Mutations in an antibody Fv modelled against a bacterial DUF2007 domain-containing protein

Target, the DUF2007 domain-containing protein: MKKVAVVENRFEADLVRDALEREGISCVIRSYEDTAYDGIYVLQKGWGAILVSEEDEARAEEILQELRRSWRRDR

Starting Fv, numbered sequentially along each chain: VH: QVQLKESGPGLVAPSQSLSITCTVSGFSLTDRNVHWVRQPPGKGLEWLGIIFSSGNTDYDSALMSRLSISKDNSKSQVFLKMNSLQSTDTAMYYCASEAGIGTVEMAYWGQGTLVTVSA VL: DVLMTQTPLSLPVSLGDQASISCRSSQIIEAEFGDNYLEWYLQKPGQSPKLLIYKISNRFSGVPDRFSGSGSGTDFTLKISGVEAEDLGVYYCFQTGGDSDTFGGGTQLEIK

This is the structural model for those sequences.
Amino acid sequence: MKKVAVVENRFEADLVRDALEREGISCVIRSYEDTAYDGIYVLQKGWGAILVSEEDEARAEEILQELRRSWRRDR
Amino acid sequence: QVQLKESGPGLVAPSQSLSITCTVSGFSLTDRNVHWVRQPPGKGLEWLGIIFSSGNTDYDSALMSRLSISKDNSKSQVFLKMNSLQSTDTAMYYCASEAGIGTVEMAYWGQGTLVTVSA
Amino acid sequence: DVLMTQTPLSLPVSLGDQASISCRSSQIIEAEFGDNYLEWYLQKPGQSPKLLIYKISNRFSGVPDRFSGSGSGTDFTLKISGVEAEDLGVYYCFQTGGDSDTFGGGTQLEIK
């Protein structure tokens, strides 16, 4: 499983999941809010991560290129 | 093998419109995004916009009022249109595509086409 | 919009030297939903740009390992260990993580 996104909340996680699943990409949402106090905390940010299979990583990242720009334009 | 080739008008008068066609091969426009970039003579690269595999677009904010990108997937062609040309629009115009692997934005580039805006 | 400032504007080197090129952004270029999307391109005289580095530090296919990228936040660096004649040209950084898609102004690598 490969991390393709870091999300700041459940709403962002759902947006990313919906975008990937529309294109037939299965993903896993992993929340790690509680790991922020872990001894390696400095490298982790946000509410959680979106993971996809290694085979889907490249296509998932392309889908996120559009989603990121769409999110930017609407803010 | 991926190839992109730009075709444009060469010389254009001020206030006229620019139309450039990027013809692609080696991939489907339904699978990859295509960027447009220009470079005025002796100057740096300027990003103009992108057309996504979906057909949606995004543009440089300063140019968006006079810039339009479209495509015809069945002809493997991407189109750039720019209205109200000025001499400062003189540049080499490039199209570029992603690699289709990972988050690489502009892996493959056309050779460019020079557009000169002059009376 | 994001302003990308490259330094130096011109970098004269001897063959075999290490070269270091800096790119600084006017805002943190942390991408929504992902890592920093910072890339480095080389444009040799009379040629189209070529991709060297993507996502700060990943070499694109066929790029020699003498090229390395690093950085975070607003400060990014391209290093070339053992500059060769084929490395001469103009280097550009490019980012898509901030409010805009932006190239840096360019750094010309040239022989002393």
């Amino acid at each position: 499983m490969k991390k393709v996104a870091v999300v700041e909340n459940r709403f962002e996680a759902d947006l990313v999941r919906d975008a990937l699943e529309r294109e037939g990409i299965s993903c896993v949402i992993r929340s790690y809010e509680d790991t922020a106090y872990d001894g390696i905390y400095v490298l982790q940010k946000g509410w959680g991560a979106i993971l996809v299979s290694e085979e889907d990583e490249a296509r998932a990242e392309e889908i996120l290129q559009e989603l990121r720009r769409s999110w930017r334009r609407d803010r | 093998q991926v190839q992109l080739k730009e075709s444009g008008p060469g010389l254009v008068a001020p206030s006229q419109s620019l139309s450039i066609t990027c013809t692609v091969s080696g991939f489907s426009l339904t699978d990859r995004n295509v960027h447009w970039v220009r470079q005025p003579p002796g100057k740096g690269l300027e990003w103009l916009g992108i057309i996504f595999s979906s057909g949606n677009t995004d543009y440089d904010s300063a140019l968006m009022s006079r810039l339009s990108i479209s495509k015809d997937n069945s002809k493997s062609q991407v189109f750039l249109k720019m209205n109200s040309l000025q001499s400062t629009d003189t540049a080499m115009y490039y199209c570029a595509s992603e690699a289709g692997i990972g988050t690489v934005e502009m892996a493959y580039w056309g050779q460019g086409t020079l557009v000169t805006v002059s009376a | 919009d994001v302003l990308m400032t490259q330094t130096p504007l011109s970098l004269p080197v001897s063959l075999g030297d290490q070269a270091s090129i800096s790119c600084r952004s006017s805002q943190i270029i942390e991408a929504e939903f992902g890592d920093n999307y910072l890339e480095w391109y080389l444009q040799k005289p009379g040629q189209s740009p070529k991709l060297l580095i993507y996502k700060i530090s990943n070499r694109f296919s066929g790029v020699p390992d003498r090229f390395s990228g690093s950085g975070s936040g607003t400060d990014f660096t391209l290093k070339i260990s053992g500059v060769e004649a084929e490395d001469l040209g103009v280097y550009y950084c490019f980012q898509t993580g901030g409010d805009s898609d932006t190239f840096g102004g360019g750094t010309q690598l040239e022989i002393k």

All structures and binding effects described here are predicted by computation, and none is measured.

(1) VL G34->L with VL S100->D is strongly disfavored by the calculation, so the starting Fv remains the working design. G34 in CDR-L1 lies lightly against target strand residues V4, A5 and V6, while S100 in CDR-L3 makes a backbone hydrogen bond to target R72. The variant cannot be placed reliably. Leucine may crowd the strand, but the two mutations cannot be separated.

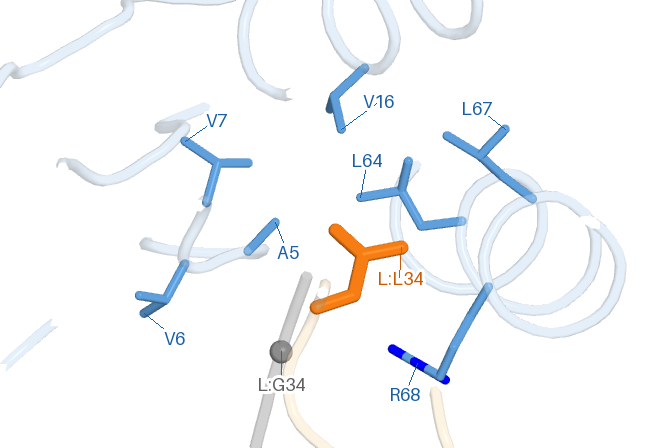
VL G34->L near target A5, V6, V7 and L64, with the old side chain gray, the new one orange and target residues blue. The close-ups each come from a single predicted structure, whose polar contacts are dashed; the text counts only contacts that most of the models share.

(2) The variant carrying VH F52->H and VL F33->E is predicted to bind far worse. F52 rests against target E66 and R69. F33 pairs its backbone with target V6 and contacts E12, V16, L67, R68 and W71. No dependable pose emerges. A carboxylate probably suits this largely hydrophobic patch poorly, although the more polar histidine may also contribute.

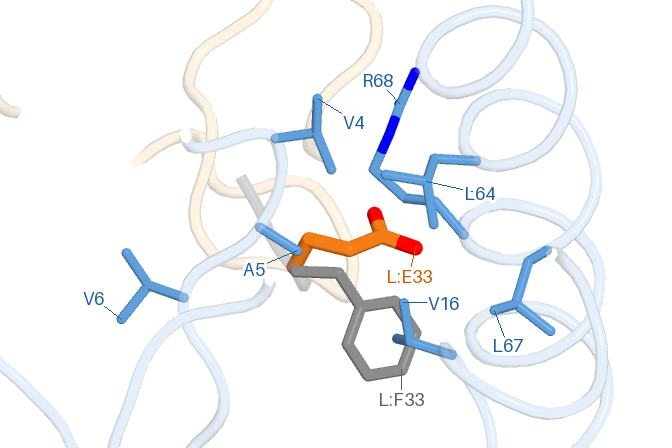
VL F33->E, overlaid on the earlier pose, with target V6, V16, L64, L67 and R68.

(3) Combining VH N56->R and VL E30->Y gives a variant that is inferior by the score. At VH 56, a salt bridge to target E66 replaces a hydrogen bond. At VL 30, the salt bridge to target K45 is lost, and tyrosine instead hydrogen-bonds to target E8. The new charge pair apparently fails to compensate, though either mutation could be responsible.

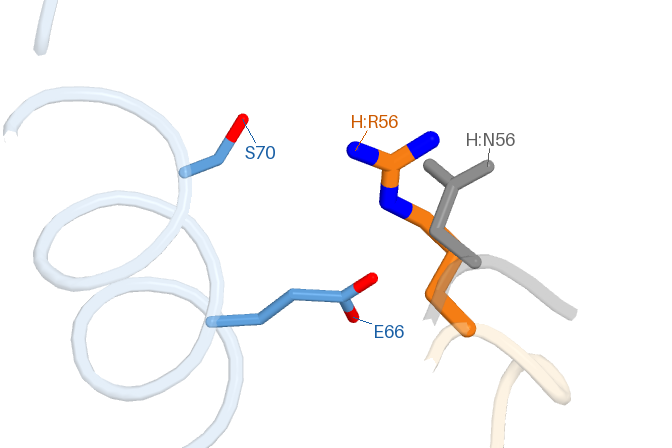
VH N56->R beside target E66 and S70.

(4) VH I101->L leaves predicted binding about the same and is not retained. This CDR-H3 isoleucine only grazes target A58, and leucine brushes A58 and E61. With so little contact, the branching of the side chain seems unimportant.

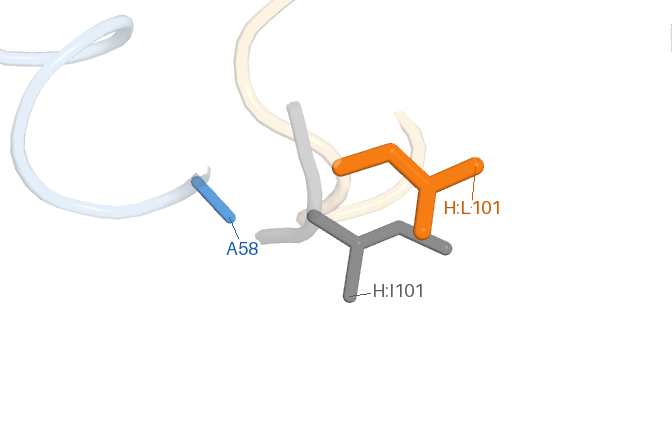
VH I101->L near target A58.

(5) With VL E30->D, the calculation shows no real preference, and glutamate stays. The shorter acid preserves the salt bridge to target K45, suggesting that either length can serve. Elsewhere, VH S53 gains a hydrogen bond to target E62 without evident benefit.

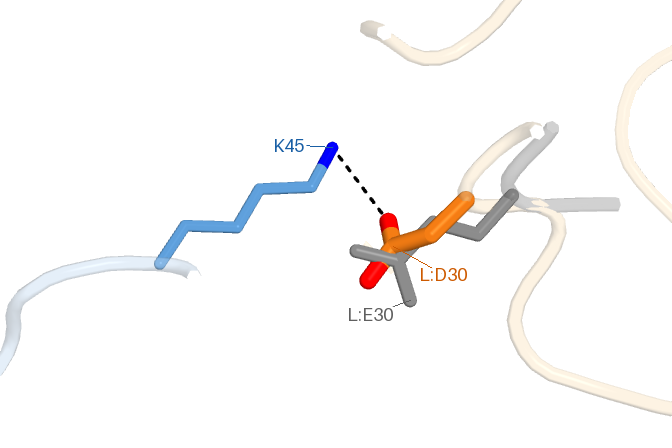
VL E30->D and target K45.

(6) VH G102->R plus VL A31->I is expected to be a weaker binder. G102 skims target A58, E61 and Q65, and A31 just reaches target R68. Both replacements add bulk close to a target helix, which may hinder its approach, but the variant's pose is too uncertain to show this.

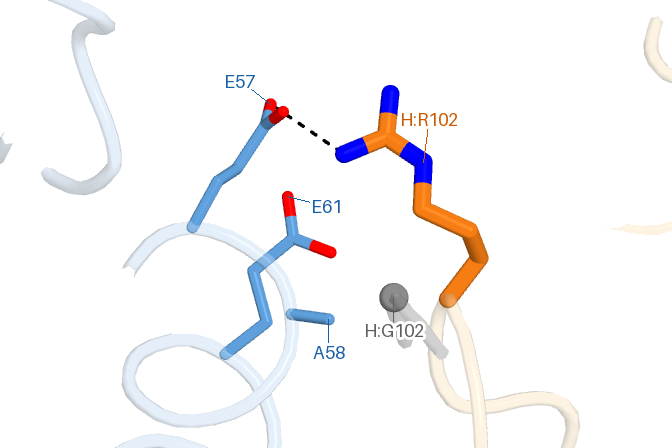
VH G102->R near target E57, A58 and E61.

(7) Four VH mutations, D31->W, I50->P, D58->N and G102->D, are together predicted to bind much worse. Originally D31 lies just within reach of target E62, I50 leans on target R69, and D58 forms a salt bridge with target R72. The variant has no reliable placement. Neutralizing D58, distorting the backbone with proline and putting an acid near target E61 are all plausible costs, none of them tested alone.

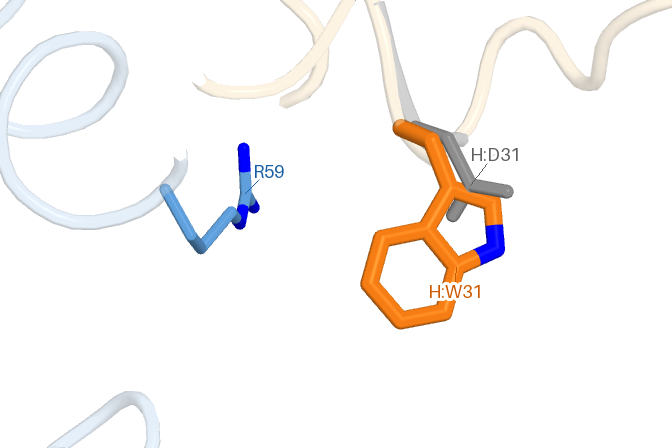
VH D31->W, superposed on the earlier pose, near target R59.

(8) VH T103->S, VH E105->Q, VL A31->S and VL E32->L jointly leave the score essentially level and are set aside. S103 still hydrogen-bonds to target E61, and S31 remains marginal. Q105 exchanges salt bridges to target R68 and R69 for hydrogen bonds to Q65 and R69. L32 keeps contact with target W71, giving up a salt bridge to R75 but also removing an acid from beside E12. Losses and relief from repulsion may cancel.

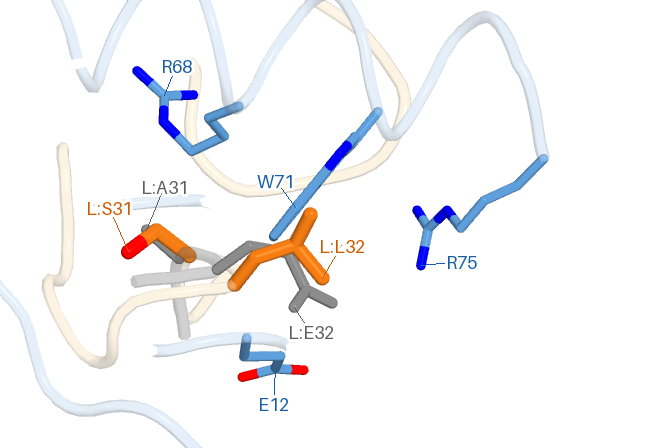
VL E32->L and VL A31->S with target E12, R68, W71 and R75.

(9) VH T103->V is neither favored nor disfavored by the calculation, and threonine is kept. Valine has a similar shape and still sits against target E61, although the backbone hydrogen bond disappears. That bond seems dispensable.

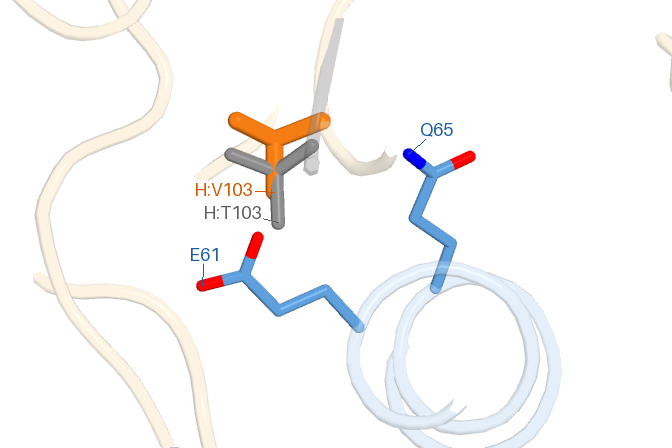
VH T103->V beside target E61 and Q65.

(10) VL T96->S is predicted to bind better, and this variant becomes the working design. Threonine makes a backbone hydrogen bond to target R68. Serine keeps it, adds a side-chain bond to R68 and reaches target R72 through the backbone. Removing the methyl group may let CDR-L3 settle around these arginines. Meanwhile, VL D99 loses its bond to R72, and VH N33 switches from target Q65 to E62.

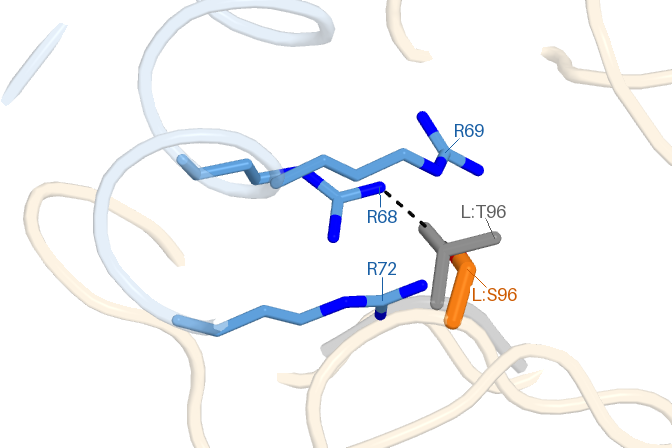
VL T96->S with target R68, R69 and R72.

(11) Predicted binding hardly moves with VH S53->T, so the working design is unchanged. Both residues make only glancing contact with target E62, and the extra methyl group appears to find little to do.

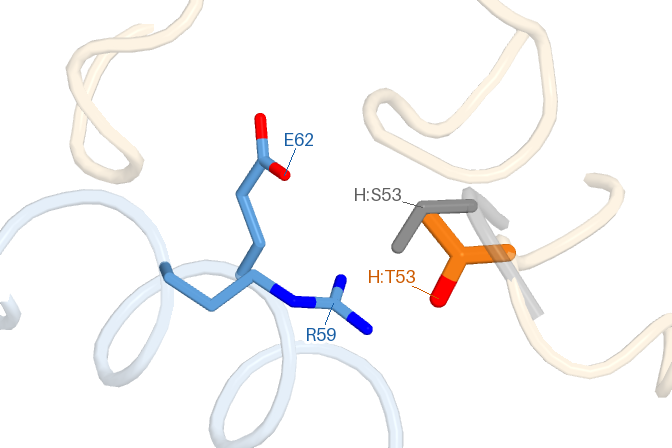
VH S53->T near target R59 and E62.

(12) The set VH N33->S, VH S53->T, VH I101->G and VL E32->F is superior by the score, and all four are carried forward. S33 hydrogen-bonds to target Q65 in place of E62, while T53 now rests against E62. The backbones of G101 and neighboring VH G102 both bond to E62, perhaps because the loop can approach more closely without isoleucine. F32 replaces an acid lying near target E12 with a ring that contacts E12, L15 and W71. No mutation earns individual credit, and S53->T alone was neutral.

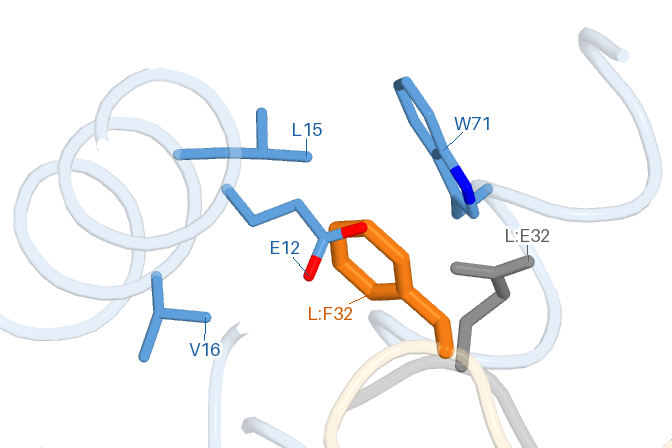
VL E32->F among target E12, L15, V16 and W71.

(13) VH E98->S together with VL A31->E is favored by the calculation, and both enter the working design. E98 holds a negative charge close to target E62, whereas serine hydrogen-bonds to it. E31 turns a marginal position into a salt bridge with target K45. In addition, VH S33 bonds to E62 and VL E30 pairs with target R75, although VL F32 loses contact with E12 and W71. Better charge matching at both sites probably underlies the gain.

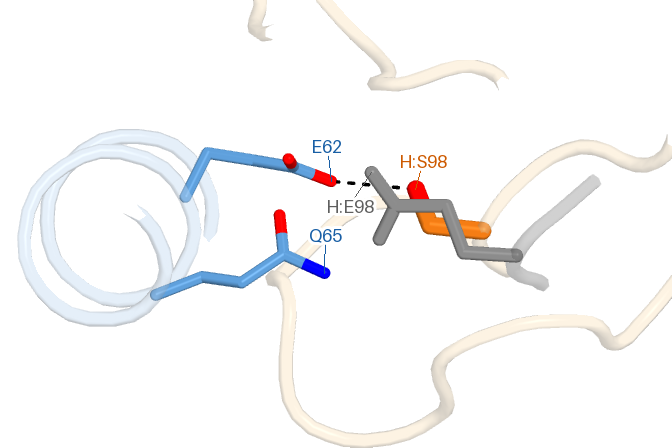
VH E98->S with target E62 and Q65.

(14) VL Y37->E yields what is expected to be a weaker binder and is dropped. Tyrosine lies against target R68, and glutamate keeps that contact while adding a salt bridge. The contacts alone do not explain the decline. The ring may support the arginine or the surrounding loops better than a carboxylate, which is costly to desolvate.

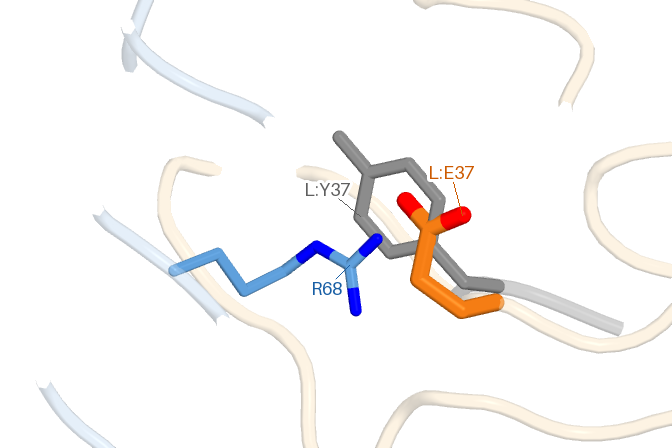
VL Y37->E against target R68.

(15) VH E105->N with VL I29->S, E31->G and G34->F is disfavored by the calculation and is not adopted. N105 holds none of glutamate's contacts with target Q65, R68 and R69, and VL 29 has no stable partner either way. G31 and F34 forfeit, respectively, a salt bridge and a backbone hydrogen bond to target K45, with F34 touching R75 instead. The pose shifts, and VH S33 loses its bonds to target E62 and Q65. The cost may be spread over several sites.

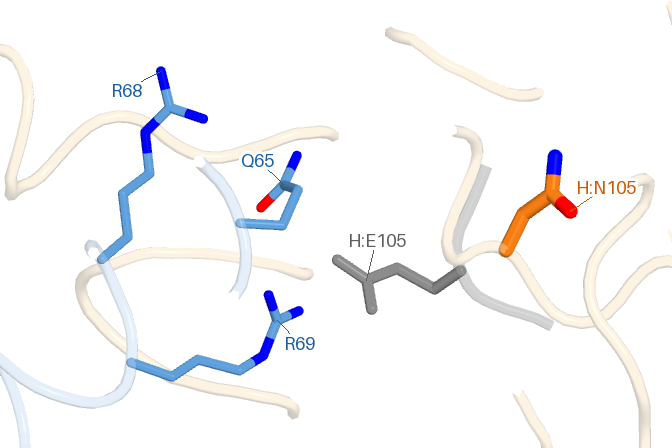
VH E105->N with target Q65, R68 and R69.

The best design overall is variant 13, which is predicted to bind far better than the start, with a moderately confident interface. It carries VH N33->S, S53->T, E98->S and I101->G, and VL A31->E, E32->F and T96->S.

Final Fv: VH: QVQLKESGPGLVAPSQSLSITCTVSGFSLTDRSVHWVRQPPGKGLEWLGIIFTSGNTDYDSALMSRLSISKDNSKSQVFLKMNSLQSTDTAMYYCASSAGGGTVEMAYWGQGTLVTVSA VL: DVLMTQTPLSLPVSLGDQASISCRSSQIIEEFFGDNYLEWYLQKPGQSPKLLIYKISNRFSGVPDRFSGSGSGTDFTLKISGVEAEDLGVYYCFQSGGDSDTFGGGTQLEIK

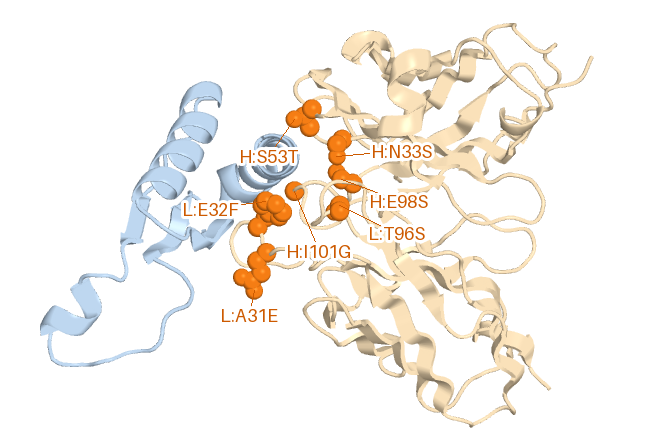
The final complex, with the target pale blue, the Fv pale orange and side chains that differ from the start as orange spheres.

The predictions favor a binder that matches the changing charge along the target helix from E61 to R73. Its acidic stretch, E61, E62 and E66, is met by small or neutral hydrogen-bonding groups: VH S33, S54, N56, S98 and the G101 backbone. Its arginines, R68, R69, R72 and R73, are met by the acids VH D58, VH E105 and VL D101, and by VL S96 and the CDR-L3 backbone. A neutral amide at VH 105 was tolerated as glutamine in one combination. Acids at VL 30 and 31 pair with target R75 and K45.

Aromatic rings supply much of the packing: VH F52 on the helix, VL F32 and Y37 at target R68, and VL F33 in the patch around target V16, L64, L67 and W71. Conservative changes at VH 53, 101 and 103 matter little alone. The calculations argue against acids beside target E12 or E62, against replacing VL F33 or Y37 with glutamate, and against enlarging VL G34 or VH G102. Of these cautions, only the one for Y37 rests on a single mutation.